# Designing a minibinder against a bacterial pyrophosphokinase

The target is bacterial 2-amino-4-hydroxy-6-hydroxymethyldihydropteridine pyrophosphokinase.

Target sequence: MNKIFLGLGSNVGDRLTNLNRAIKILSDKIQILKVSKIYETKPIGVENQPDFLNMAVMGQTELDHLSLFEFVKNVEKQVGRVYRYRWGPREIDIDILFYNDLIYKSKALEIPHPRLHERDFVLKPLMDLDPDFIHPVFKKSIRELYEELK

Starting binder sequence: QSSSSGIEYYGLEIEMPDGGPLFLLVEANPKRLEDLKVHRSTDKYDDISDEEVRRLALEKVKKLQ

Computed backbone of the complex, before any changes:
Amino acid sequence: MNKIFLGLGSNVGDRLTNLNRAIKILSDKIQILKVSKIYETKPIGVENQPDFLNMAVMGQTELDHLSLFEFVKNVEKQVGRVYRYRWGPREIDIDILFYNDLIYKSKALEIPHPRLHERDFVLKPLMDLDPDFIHPVFKKSIRELYEELK
Amino acid sequence: QSSSSGIEYYGLEIEMPDGGPLFLLVEANPKRLEDLKVHRSTDKYDDISDEEVRRLALEKVKKLQ
Repeated sequence: MNKIFLGLGSNVGDRLTNLNRAIKILSDKIQILKVSKIYETKPIGVENQPDFLNMAVMGQTELDHLSLFEFVKNVEKQVGRVYRYRWGPREIDIDILFYNDLIYKSKALEIPHPRLHERDFVLKPLMDLDPDFIHPVFKKSIRELYEELK
Repeated sequence: QSSSSGIEYYGLEIEMPDGGPLFLLVEANPKRLEDLKVHRSTDKYDDISDEEVRRLALEKVKKLQ
């Protein structure tokens, strides 16, 4: 079993229903251990989009990191993610934040997520899950990263 | 948690008697807590009534206000 953290966001449609659908489908291959609080946040990038609901989940999976990535992209499709335009509103986004102490980079996938340490809408949910978890690149806890962002 | 509409959103973990978590996502109007909207995020506890799940959710939300 591999320890994972996933970030989830939704800013179109029934945002809470989209998050719940994602969690239910994720549970087909991920043992969900903890869920964060839900935070309403302003979108980064294209202006005048609806606000996001953001949360994170901590869980365990037998999937390797590549299979997990494929599974997560499939969950996004099942919830009904529709491409509109680059950086546009999304029914669901699911990001792999951590996979264990793995450091992995390819064209399509980077673990740990490359910008999580810069984003309060990611660090706040992670504080709810495991503030003492150590980022394998920065060798700092989530709590330390959150305090540095503030 | 709070939004521009005044609606609040919660991810809740309820510890069940067997030690396992019941995960809920909740939409709350703080001015009308009796109107909670509750979504179950796990299937394990499907034998528990919606009324009991709602009661557990309301109890948690009141503590978080």

All structures and binding effects described here are computed predictions, and none is an experimental measurement.

## The binder's first and second strands

Is the binder edit E8R predicted to be beneficial, detrimental or neutral? Detrimental. Neither glutamate nor arginine keeps a steady hold on the target from this first-strand position, and although binder H39 gains a contact with target T17, the contacts do not explain the setback. The parent sequence, meaning the best design so far, remains the starting binder.

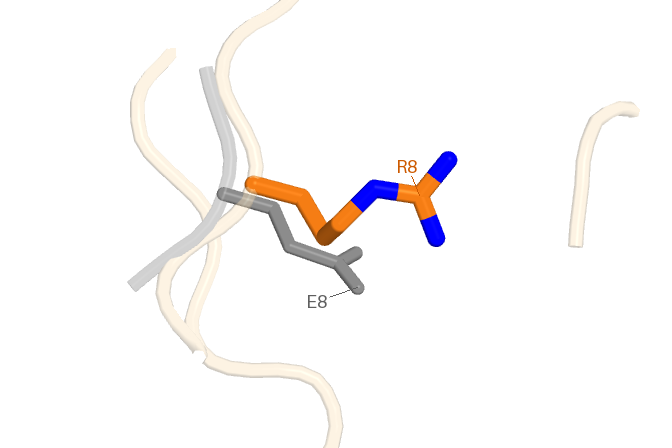
Close-up of E8R, with the old side chain gray and the new one orange; target residues, blue in close-ups, are too distant to appear here. Only one of the repeated predictions is pictured each time, with dashes for its possible hydrogen bonds; the text follows the consensus of the predictions, so the two can differ.

Would Y10Q help or hurt the modelled interaction with the target? Hurt, and badly. Y10, on the first strand, only grazes target I38, yet with glutamine the binder cannot be placed confidently. The aromatic ring may support the binder's own fold in a way that a flexible polar side chain cannot.

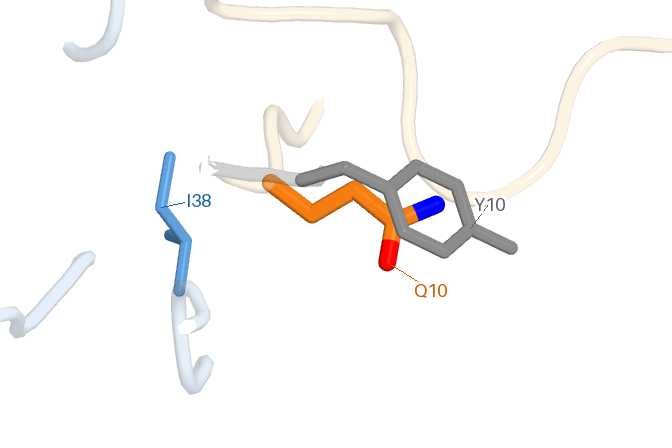
Y10Q beside target I38, with the variant laid onto the earlier design's pose.

Relative to the parent sequence, would F23M be expected to raise or lower binding? Lower it, most likely. From the second strand, F23 lies against target strand residues I32, L33, K34 and V35. Methionine loses K34, while binder E13 picks up packing on that lysine and a hydrogen bond to the target V35 backbone. A flat, rigid ring probably covers this stretch better than a flexible chain, and F23 stays.

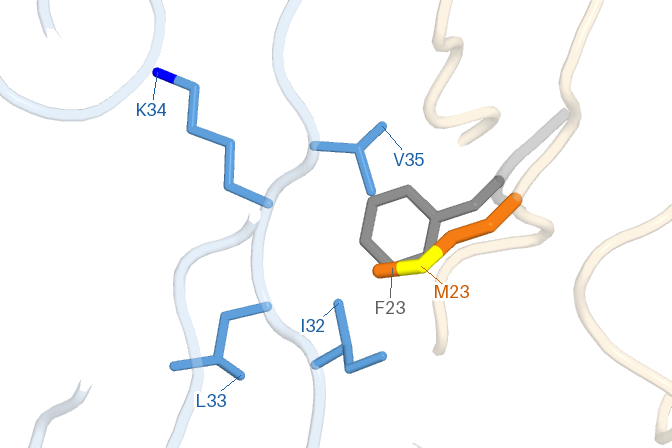
F23M with target I32, L33, K34 and V35.

Which word fits the prediction for E13N: beneficial, detrimental or neutral? Beneficial, by a wide margin. The first-strand glutamate only brushes target L33 and K34, whereas asparagine packs against K34 and hydrogen-bonds to the backbone of target V35. A short, neutral amide can both donate and accept hydrogen bonds, which plausibly suits an exposed strand backbone. E13N joins the parent sequence.

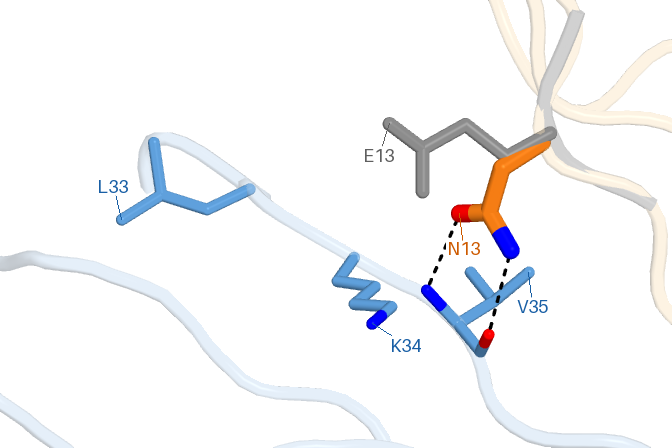
E13N with target L33, K34 and V35.

Would Y9I help or hurt predicted binding? Hurt, severely. Y9 reaches from the first strand to rest on target L16, I38 and L53 and to hydrogen-bond with target R15. The isoleucine variant has no reliable bound arrangement and is dropped. Although hydrophobic, its short, branched side chain probably cannot span the patch as a ring does.

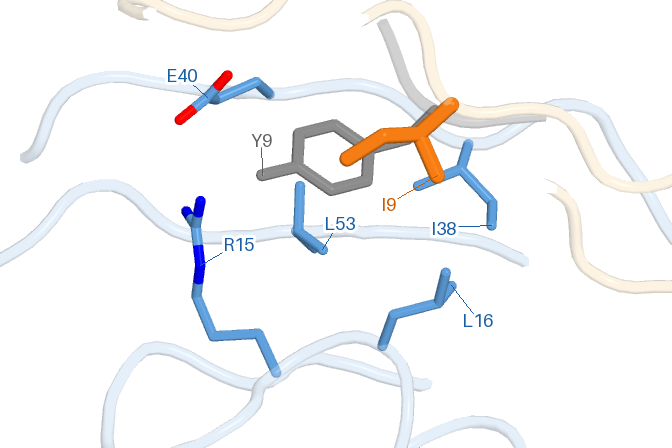
Y9I with target R15, L16, I38, E40 and L53.

Should P21V be expected to raise or lower binding compared with the parent sequence? Raise it, most likely. Neither residue makes a lasting target contact from this second-strand position. Elsewhere, binder S41 gains a backbone-to-backbone hydrogen bond with target K24, and binder H39 loses a contact with target T17 that had appeared with E13N. The benefit is presumably indirect: valine favors strands and supplies the backbone NH that proline lacks. The parent sequence now carries E13N and P21V.

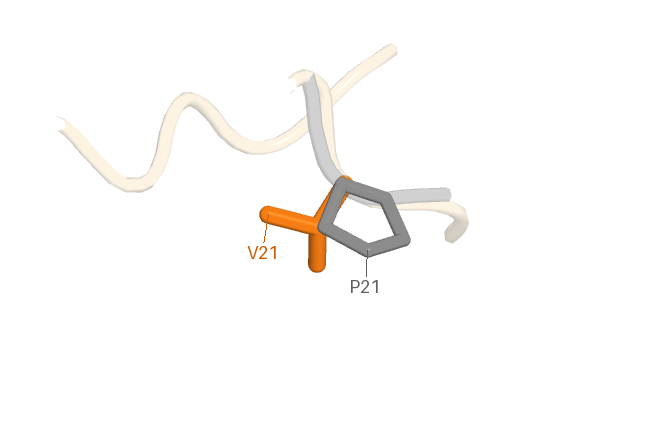
P21V, with no target residue near enough to be drawn.

Is L25F beneficial, detrimental or neutral for computed binding? Strongly detrimental. L25, on the second strand, nestles among target helix residues L16, L19, N20 and I23 and strand residues I38 and M55. Phenylalanine keeps these neighbors and adds target V35, but the backbone bond between binder S41 and target K24 disappears. The larger ring may wedge the surfaces apart even as it touches more residues, so leucine is retained.

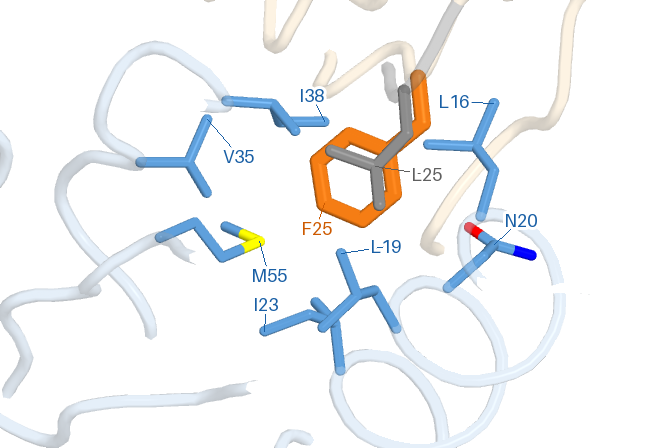
L25F among target L16, L19, N20, I23, V35, I38 and M55.

## The third strand and the loop after it

Would S41A help or hurt the predicted interaction? Neither, really. This loop serine hydrogen-bonds to target N20, leans on I23 and pairs its backbone with that of K24. Alanine keeps the same partners, bonding to N20 through its backbone, and binder T42 gains a contact with target I32. The hydroxyl appears dispensable, but with no clear gain the parent sequence keeps serine.

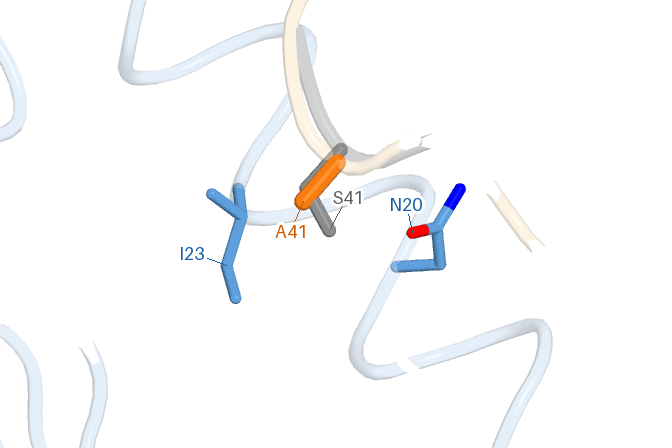
S41A with target N20 and I23.

Relative to the parent sequence, would H39T be expected to raise or lower binding? Lower it, most likely by a lot. H39, on the third strand, lies against target helix residues L16 and N20, while threonine reaches only N20. The lost contact need not be the cause, since threonine also branches right next to the backbone and may fit poorly for that reason. Histidine stays.

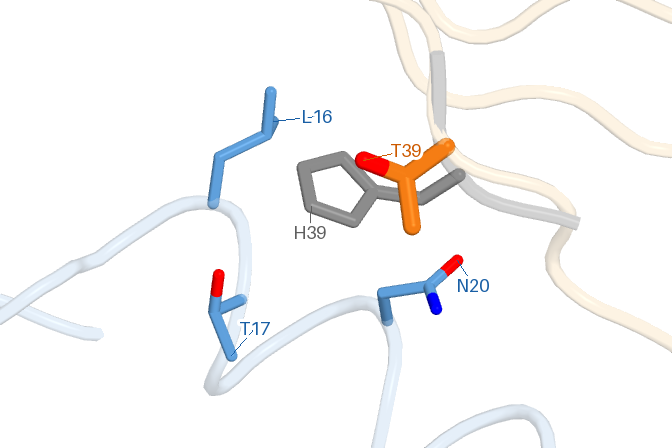
H39T with target L16, T17 and N20.

## The N-terminus and the first strand

Does Q1F come out beneficial, detrimental or neutral in the prediction? Neutral. In the parent sequence, the terminal glutamine only skims target I38. Phenylalanine settles instead against target Y39, T41, D120 and K124. The cost of pinning down a mobile chain end may cancel the new packing, and the edit is not carried forward.

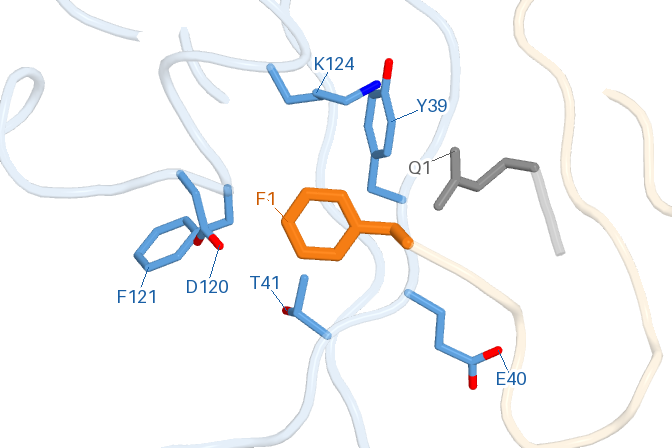
Q1F with target Y39, E40, T41, D120, F121 and K124, with the old binder laid onto the new pose.

Would N13S help or hurt modelled binding? Hurt, by a large margin. N13 packs against target K34 and V35 and hydrogen-bonds to the V35 backbone. Serine preserves the bond but loses the packing, which suggests that this position needs enough side chain to lie along the target strand as well. Asparagine is retained.

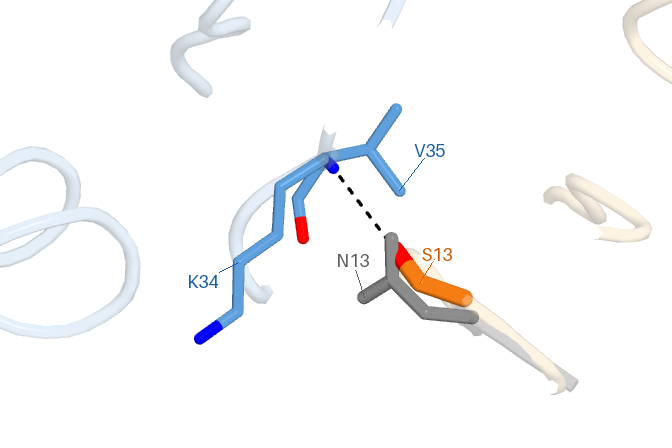
N13S with target K34 and V35.

Would Y9W be expected to raise or lower binding against that of the parent sequence? Neither; it would likely leave binding unchanged. Tryptophan gives up tyrosine's hydrogen bond to target R15, but still covers target L16, I38 and L53 and also meets E40. Set beside Y9I, this points to a broad aromatic face as the main requirement. The parent sequence keeps Y9.

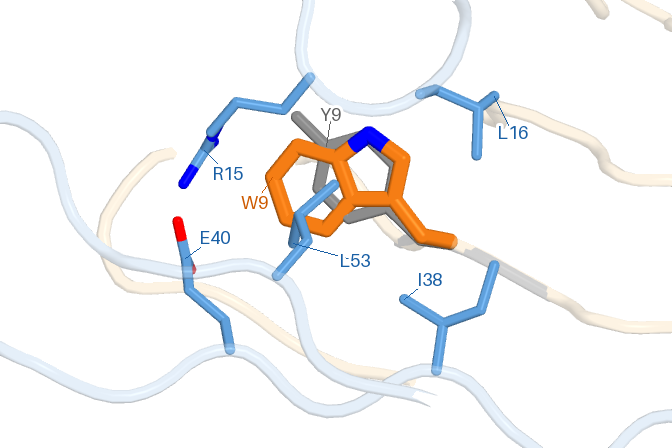
Y9W with target R15, L16, I38, E40 and L53.

## Ring side chains across the strands

Is the predicted effect of H39N beneficial, detrimental or neutral? Neutral. Like threonine, asparagine keeps histidine's contact with target N20 and loses the one with L16, so that loss alone cannot explain H39T. Histidine and asparagine both carry a flat polar group on an unbranched beta carbon, which may be what suits this site. The edit is not adopted.

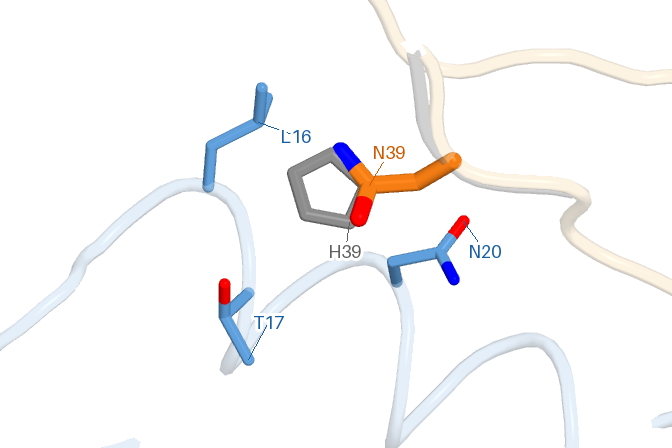
H39N with target L16, T17 and N20.

Would Y10D help or hurt the computed interaction? Hurt, greatly. Tyrosine makes only glancing contact with target I38, but aspartate, like glutamine before it, leaves the binder's placement uncertain. Both results fit a structural role for the ring, and aspartate is also a poor strand former. Y10 stays.

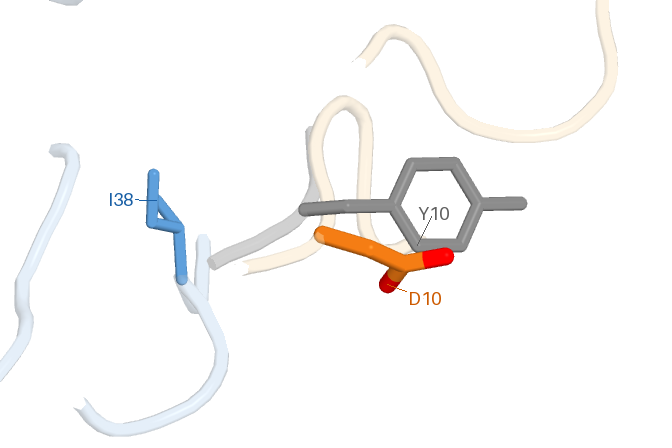
Y10D beside target I38.

Compared with the parent sequence, is F23R expected to raise or lower binding? Lower it, most likely sharply. Phenylalanine covers the target strand from I32 to V35, whereas arginine yields no dependable complex and is discarded. A flexible, positively charged side chain is probably a poor match for a largely hydrophobic stretch whose charged member, K34, is also positive.

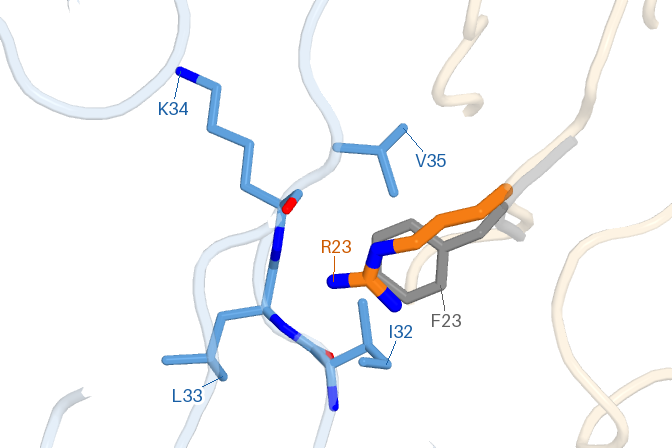
F23R with target I32, L33, K34 and V35, with the variant laid onto the earlier design's pose.

Which describes F23W in the prediction: beneficial, detrimental or neutral? Detrimental, heavily so. Phenylalanine's packing along target I32 to V35 gives way to a complex that cannot be modelled with confidence. Tryptophan is aromatic but may be too bulky. Together with methionine and arginine, it suggests that this site selects for size and shape as well as hydrophobicity.

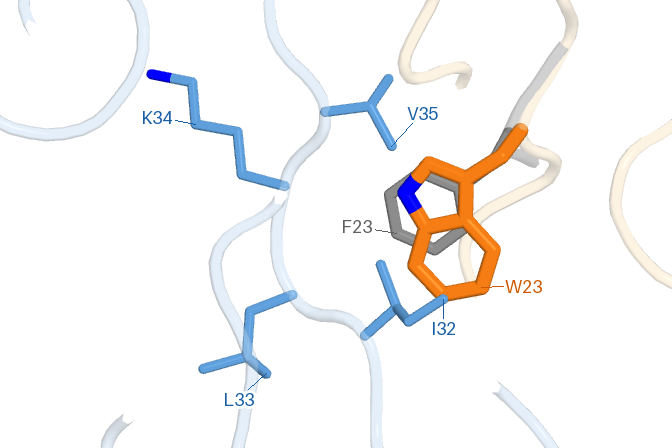
F23W with target I32, L33, K34 and V35.

## The whole interface

The best design overall carries E13N and P21V. It is predicted to bind far better than the starting binder, and its interface is modelled with confidence.

Final binder sequence: QSSSSGIEYYGLNIEMPDGGVLFLLVEANPKRLEDLKVHRSTDKYDDISDEEVRRLALEKVKKLQ

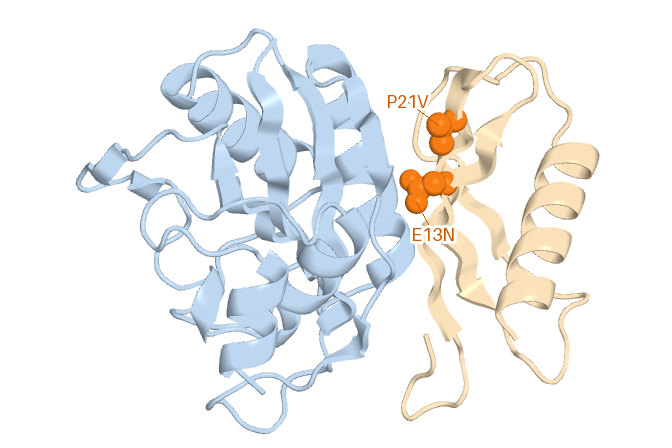
The whole final complex, with the target pale blue, the binder pale orange and the side chains that differ from the start as orange spheres.

The predictions favor a binder with closely fitted hydrophobic side chains at the center of the interface. That means leucine at position 25, between the target's helix and strands, and phenylalanine at 23, along target I32 to V35. Position 9 takes a broad aromatic, tyrosine or tryptophan, over target L16, I38 and L53.

Around these, they favor asparagine at binder position 13, which combines packing with a bond to the target V35 backbone, and histidine or asparagine at 39, against target N20. Binder Y10 and V21 seem to contribute indirectly, while positions 1 and 41 tolerate the edits tried. Binder S3 and the R40 backbone hydrogen-bond to target E40 and N20 respectively, and binder D43 forms a salt bridge with target K24, though no trial tests their importance.

The predictions argue against larger rings at binder positions 23 and 25, methionine or arginine at 23, and the beta-branched isoleucine at 9 or threonine at 39. They also disfavor shrinking position 13 to serine, trading the ring at 10 for glutamine or aspartate, and placing arginine at 8.